Biochemist: What surface does the binder cover on our target, the PTS fructose transporter subunit IIA from Bacillota? The binder is a 72-residue minibinder.

Target: MIKEISQLFREDLIFIEDAKNSNEIFEKIGQKLINKGLVKKNFVKGIIEREKNYPTGMDLSVVEGQKYNVAIPHTEREYCSSKCIVFVKLKNEIEFKNMISPDESLKVKYLFMIINDENDAQVNILANIMDFITKKSNMDKLLELNDEKKIYEFITCKETVDI

Starting binder: MRREREREEEHEELLRALRRIMAELKRGSPDFEEVYRVLRRVKDAVANSDDPGADHLLMYAQFVAAVARARR

This is the structural model for those sequences.
């Protein structure tokens, strides 16, 4: 579980969505975040530009048994009005560019969108997300779950503390 | 200008080190002490930066570290 940052997740920020590409999912989720007052009006432009210039797609096949990839889209604090993490399970995988080889594309199943209006490096947030997604059992469970409330409960569950 | 270029050079050096470590991890030959040393250097390098390049470097370093922990 994501123990140190579990408070940054909210049940109403767990989404199961379909989209054809990254811009479309950023528009869909971004508008919902704007409506909730969690980000500024220009957030969608910010995150699209940031992902284009600094891709966040991660190839999890480097971890044995991992089948699905993740992206961690985010943008500058000036576009944000809160500190939280949005989780998206995509019904169909979409393309993101590989973080370490931007000429290469990856099919991504899951997004962890970081919203952070604080003036700090995101060391703890990133470390916790990376530890969560590199454990096969976590990703197997996320694939199995198709209910936003159950996904939220699993991600924030204290019963299986990762020490 | 020179400080910016020196920072960019350090970031590129660290990124190259992380790529080598990832290649070693894929082959099953991890050097965990090197992983911790490079991660610490990355954290120090980004501590006083709001630069997107510094953020990218941190993300990759954290990913490499997590893969290393998962392979233990």

Structural biologist: Mainly through its third helix, it covers a hydrophobic patch that includes target M58, L60, V62, M99, I100, L126 and M130, bordered by the charged R50 and D131. All structures and outcomes here are computed, with no experimental check. Each design mutates the best design so far, and only improvements carry forward.

Biochemist: Take G53S, Y60F and V67M. Binder G53 grazes target Y54, Y60 rests on target M99 and I100, and V67 on target V62 and V63. Is predicted binding preserved, improved or reduced?

Structural biologist: Reduced. S53 settles against target Y54 and M67 reaches target T134, but F60 loses target M99, and binder D55 packs less against target H74. Those losses may outweigh the gains.

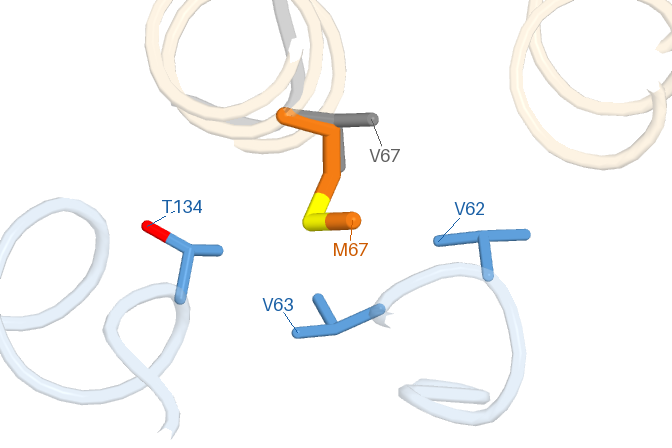
V67M beside target V62, V63 and T134, with the old side chain gray, the new one orange and target residues blue. Here and below, any dashes link polar atoms that lie close in one sampled model; a bond that most other predictions lack is treated as absent in the text.

Biochemist: In the first helix, R19 brushes target I100 and K26 lies against target V62. Do R19K and K26R bring a gain of affinity?

Structural biologist: Yes, predicted affinity improves, and both carry forward. K19 hydrogen-bonds to the backbone of target I100, while R26 adds a salt bridge to target D59. Arginine's longer reach may suit that acid, though either mutation could be responsible.

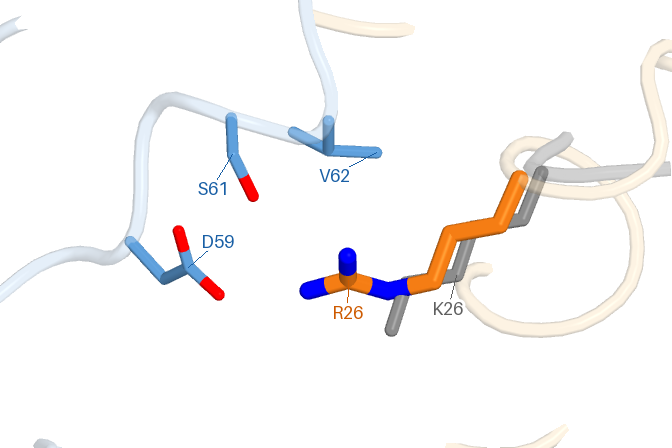
K26R with target D59, S61 and V62.

Biochemist: A66 sits against target M130 and T134, R69 pairs with target D131, and R71 hydrogen-bonds to the target's V62 backbone. With A66K, R69Y and R71I, is binding tightened or loosened?

Structural biologist: Greatly loosened, by the look of the prediction. K66 takes over the salt bridge to target D131, but Y69 finds no steady partner and I71 cannot donate a side-chain hydrogen bond. Losing both arginines probably costs more than the lysine restores.

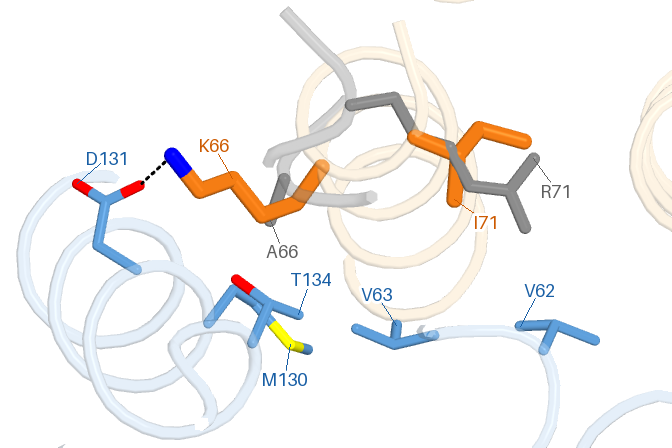
A66K and R71I with target V62, V63, M130, D131 and T134.

Biochemist: P52 lies against target R50 and Y54, and Y60 against target M99 and I100. Might a P52L, Y60M variant bind more poorly?

Structural biologist: No, predicted binding is similar, so neither is kept. L52 also reaches target E76 and M60 retains both partners, but binder D55 loses its bonds to target R50 and H74. Extra packing may offset the lost polar contacts.

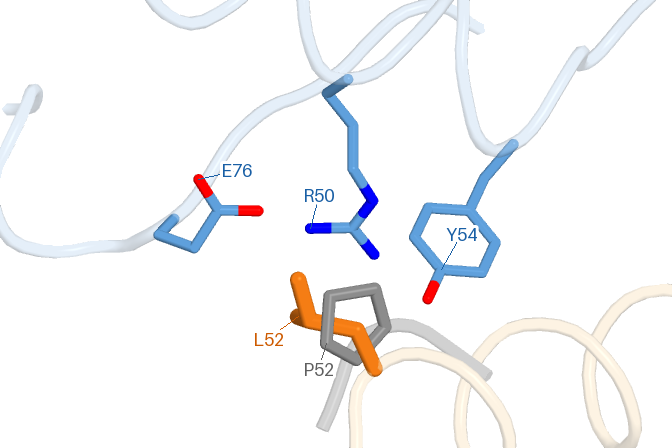
P52L with target R50, Y54 and E76.

Biochemist: M59 reaches among target T56, M58, I72, M99, L126 and M130. F63 covers target M58, L60, M130 and T134, and R71 holds the target backbone. How does binding fare with M59A, F63I and R71E?

Structural biologist: The prediction is a sharp reduction. A59 retains only target M99 and M130, I63 loses target T134, and E71 makes no lasting contact. Thinner packing and the charge reversal are both plausible causes.

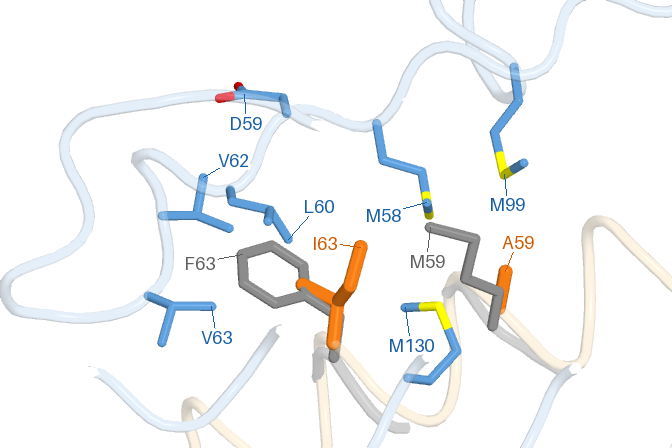
F63I and M59A near target M58, L60, M99 and M130, with the old binder laid onto the new pose.

Biochemist: R26 pairs with target D59, A66 touches target M130 and T134, and A70 skims that threonine. Do R26Q, A66E and A70K raise affinity?

Structural biologist: No, predicted affinity is about unchanged, so they are dropped. Q26 loses the salt bridge and E66 sits near the like-charged target D131. However, K70 pairs with that aspartate and hydrogen-bonds to target T134, which may compensate.

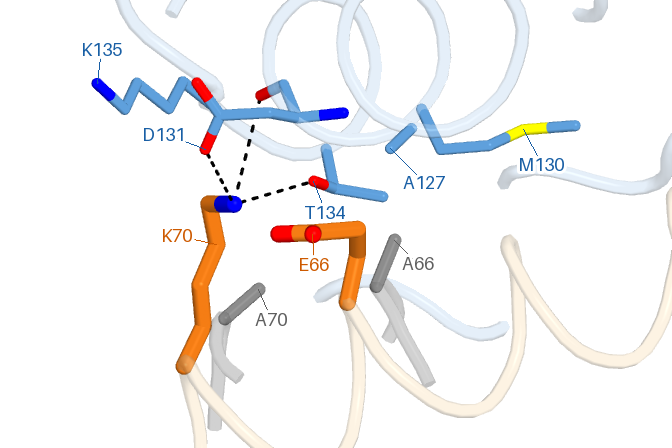
A66E and A70K with target M130, D131, T134 and K135.

Biochemist: M22 touches target V62, and K43, in the second helix, grazes target V123. Q62 bonds to the V123 backbone and rests on target A127. Do M22F, K43Y and Q62R tighten or loosen binding?

Structural biologist: They loosen it in the model. F22 gains target I100, but Y43 has no stable partner and R62 loses the backbone bond. Binder K19 and R26 also lose their polar links, perhaps because the bulkier residues shift the fit.

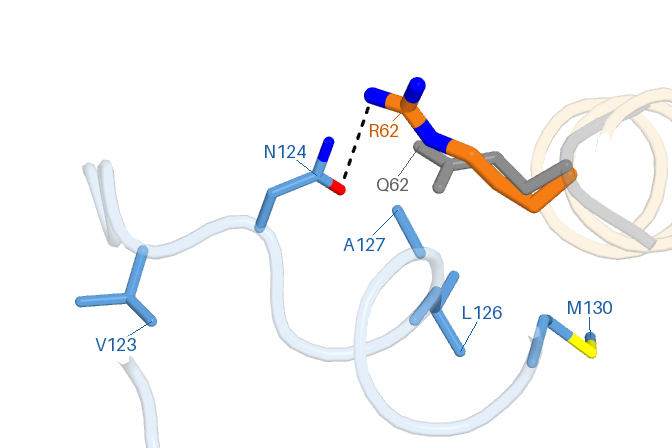
Q62R with target V123, L126, A127 and M130.

Biochemist: Q62 and R71 bond to the target backbone, and A66 meets target M130 and T134. Should we expect poorer binding from Q62P, A66G and R71A?

Structural biologist: Yes, far poorer binding is expected. P62 and G66 hardly reach the target, and A71 loses contact. Proline and glycine also tend to destabilize helices, which could compound the damage.

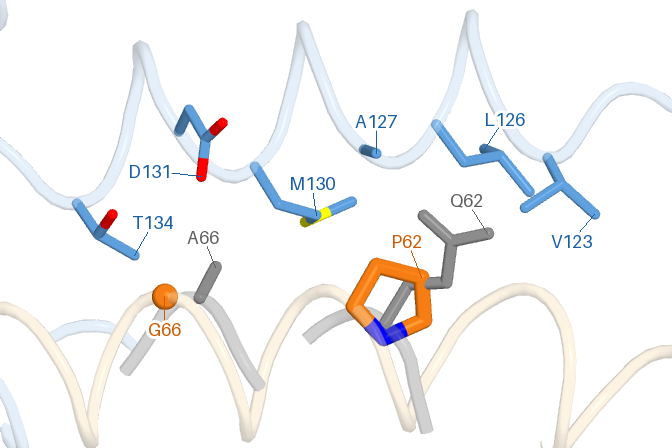
Q62P and A66G with target V123, L126, A127, M130 and T134.

Biochemist: What about M59G, Q62K and R71Y, replacing the methionine in the hydrophobic patch and those same backbone-bonding residues? Is binding preserved?

Structural biologist: It is predicted to fall steeply. G59 only skims the patch, and K62 lies against target L126 and A127 without the backbone bond. Y71 keeps its bond to target V62, so that bond alone seems insufficient. Glycine may again weaken the helix.

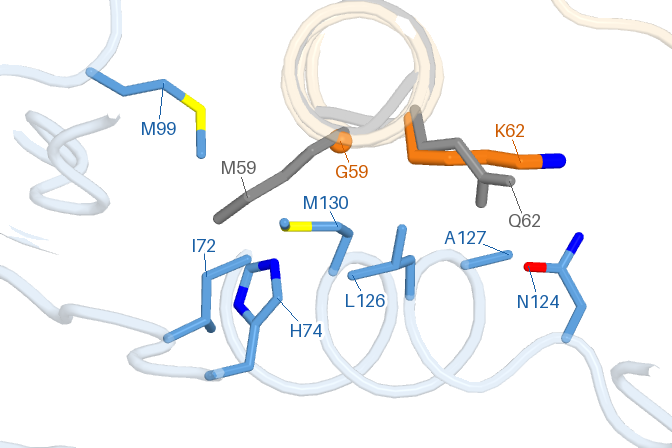
M59G and Q62K with target M99, L126, A127 and M130.

Biochemist: M59 and F63 fill the patch, with Q62 alongside on target V123 and A127. Is there an affinity gain from M59A, Q62L and F63L?

Structural biologist: No, computed affinity stays about level, and none is kept. A59 holds only target M99, and L63 only target M58 and M130, while L62 spreads over target V123, L126 and A127. That hydrophobic contact may compensate. Binder R71 also loses its backbone bond without evident cost.

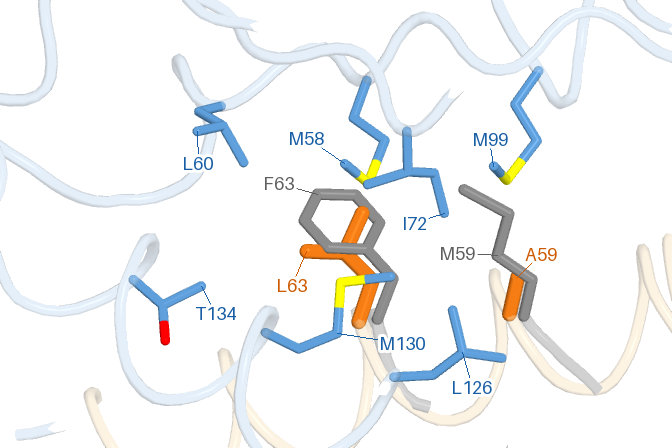
M59A and F63L with target M58, L60, M99 and M130.

Biochemist: P52 touches target R50 and Y54, Q62 bonds to target V123, and A70 just reaches target T134. With P52A, Q62A and A70R, is binding tighter or looser?

Structural biologist: Tighter, going by the prediction, making this the best design so far. A52 keeps target Y54, A62 nestles against target L126, and R70 hydrogen-bonds to the backbone of target D131 and T134, despite the positive K135 nearby. A closer fit and a new polar anchor could both contribute.

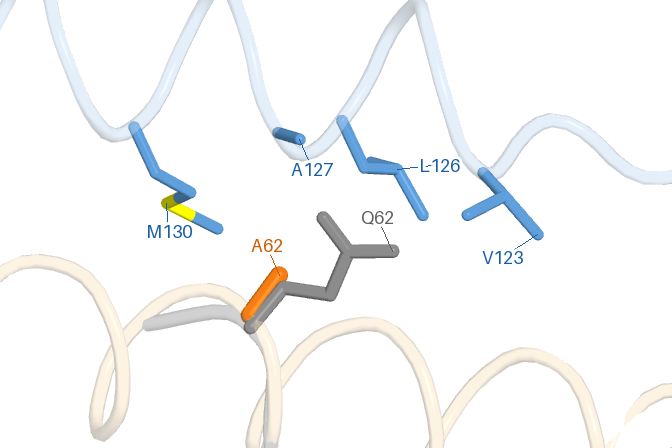
Q62A with target V123, L126, A127 and M130.

Biochemist: D55 pairs with target R50 and bonds to target H74. L58 lies on target V123 and L126, and A66 on target M130 and T134. Might D55S, L58M and A66E weaken binding?

Structural biologist: Yes, much weaker binding is expected. S55 loses both polar links, M58 loses target L126, and E66 approaches the negative target D131. An earlier design tolerates A66E, so the cost may depend on its companions.

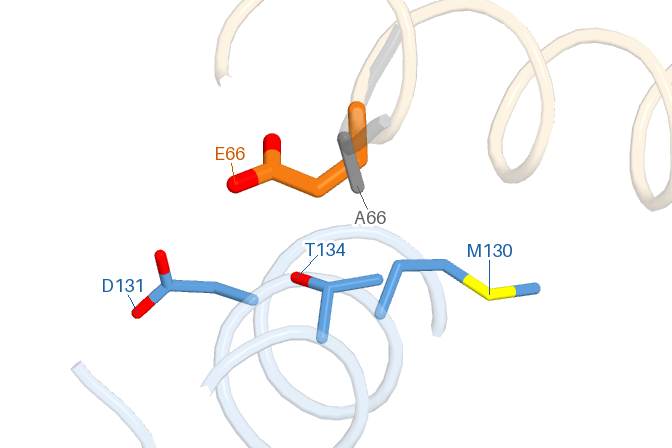
A66E with target M130, D131 and T134.

Biochemist: With A66 against target M130 and T134, and R69 paired with target D131, do A66D and R69K preserve, improve or reduce binding?

Structural biologist: They greatly reduce predicted binding. K69 keeps the salt bridge and D66 bonds to target T134, but D66 also lies near the like-charged D131, and binder L58 loses its packing. Repulsion and aspartate's poor helix propensity are plausible contributors.

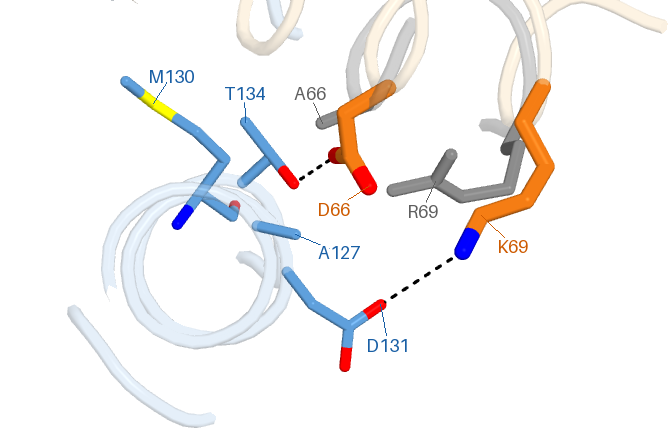
A66D and R69K with target M130, D131 and T134.

Biochemist: M59 reaches across the patch to target T56 and M58, while A66 abuts target M130 and T134. Are M59L and A66L affinity-raising substitutions?

Structural biologist: No, predicted affinity drops sharply. L59 loses target T56 and M58, L66 trades target T134 for D131, and binder L58 and A62 come off target L126. Branched leucines may hold the helix away from the surface.

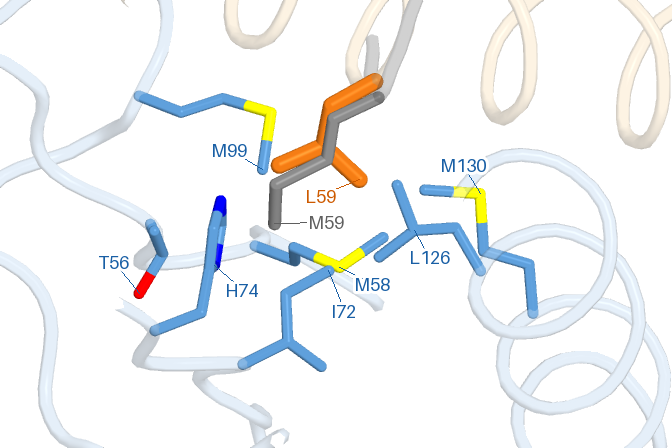
M59L with target T56, M58, I72, M99, L126 and M130.

Biochemist: R3 and D44 have no steady target partners, whereas M59 lies in the patch. Do R3S, D44E and M59A tighten or loosen binding?

Structural biologist: Seemingly neither, in the model, so they are set aside. S3 and E44 stay off the target, and A59 touches only target M99 and L126. This comes close to isolating M59A and suggests the methionine is dispensable despite its broad contact.

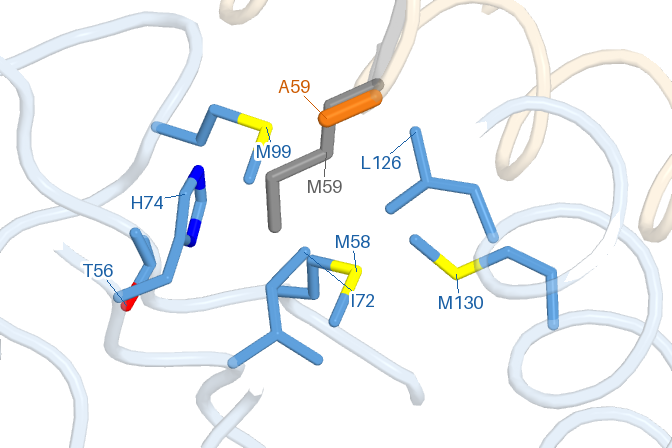
M59A with target T56, M58, I72, M99, L126 and M130.

Biochemist: D55 holds target R50 and H74, F63 covers target M58, L60 and M130, and R71 bonds to target V62. Might D55L, F63S and R71M bind more poorly?

Structural biologist: Yes, far poorer binding is expected. No reliable bound arrangement emerges, so the new contacts are unknown. Removing both charges and the aromatic ring together may leave too little to position the helix.

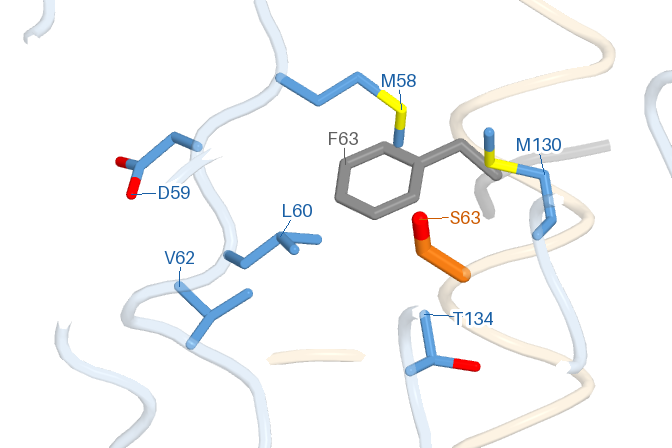
F63S with target M58, L60, V62 and M130.

Biochemist: H11 makes no steady target contact, M59 occupies the patch, and Y60 lies on target M99 and I100. What happens to binding with H11F, M59S and Y60V?

Structural biologist: It is predicted to improve, giving the best design so far. F11 stays off the target, S59 only brushes the patch, and V60 keeps both partners. Binder M22 gains target I100 and A52 gains target R50. Smaller side chains may let the binder settle better, though the contacts don't single out a cause.

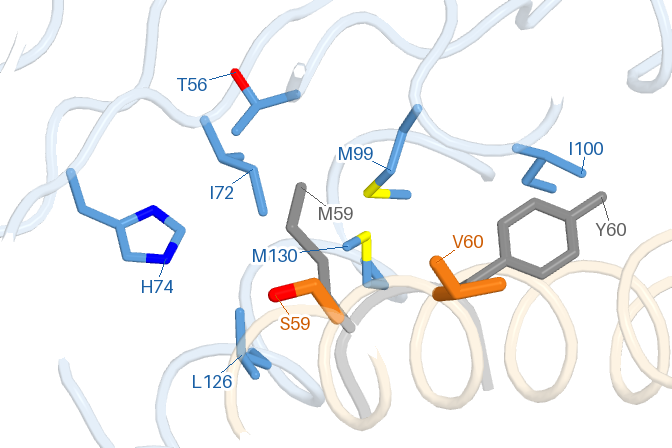
M59S and Y60V with target I72, H74, M99, I100, L126 and M130.

Biochemist: R26 now engages target D59, S61 and V62, D55 holds target R50, H74 and Q122, and F63 spans the patch. Do R26P, D55E and F63L gain affinity?

Structural biologist: No, predicted affinity falls greatly, and the binder's placement becomes uncertain. Proline removes arginine's bonding group, glutamate alters the acid's reach, and leucine covers less surface. F63L is tolerated in an earlier design, but may matter more without binder M59.

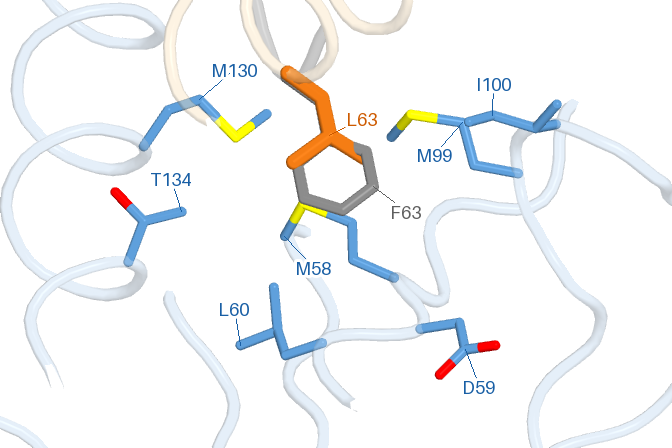
F63L with target M58, L60, M99, I100 and M130.

Biochemist: V60 touches target M99 and I100, V64 grazes that isoleucine, and R71 bonds to target V62. With V60F, V64R and R71Y, is binding tightened or loosened?

Structural biologist: Greatly loosened, by the prediction, with no dependable pose to inspect. Added bulk near target I100 could obstruct docking, and losing R71 may contribute.

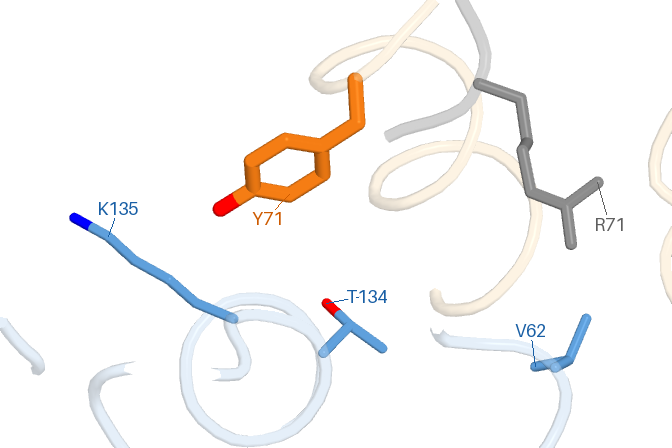
R71Y near target V62, T134 and K135, with the variant laid onto the earlier design's pose.

Biochemist: Which design is best overall?

Structural biologist: The one adding H11F, M59S and Y60V to R19K, K26R, P52A, Q62A and A70R. It has a confidently modelled interface and is predicted to bind far better than the starting binder.

Final binder: MRREREREEEFEELLRALKRIMAELRRGSPDFEEVYRVLRRVKDAVANSDDAGADHLLSVAAFVAAVARRRR

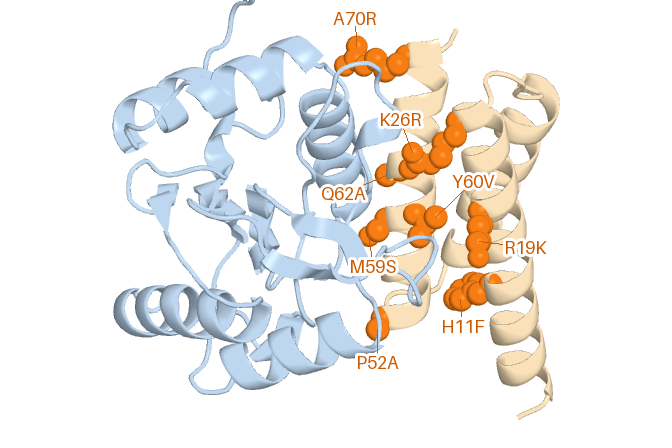
The final complex, with the target pale blue, the binder pale orange and side chains that differ from the start as orange spheres.

Biochemist: So what does this target want from a binder?

Structural biologist: The predictions favor a close-fitting helix with a hydrophobic center and polar anchors. On the binder, F63 covers the target's methionine-rich patch, supported by V60, L58 and M22. Small residues suit positions 59, 62 and 66, although methionine at 59 and leucine at 62 are tolerated.

Around that center, they favor binder D55 facing target R50 and H74, R26 facing target D59, R69 and R70 near target D131 and T134, and R71 beside target V62. Every design replacing D55 or R71 fares far worse, though always with other mutations present.

They argue against proline or glycine midway along the binding helix, phenylalanine at 60, long positive side chains at 62, and bulk or charge at 66, where only glutamate accompanied by K70 holds level.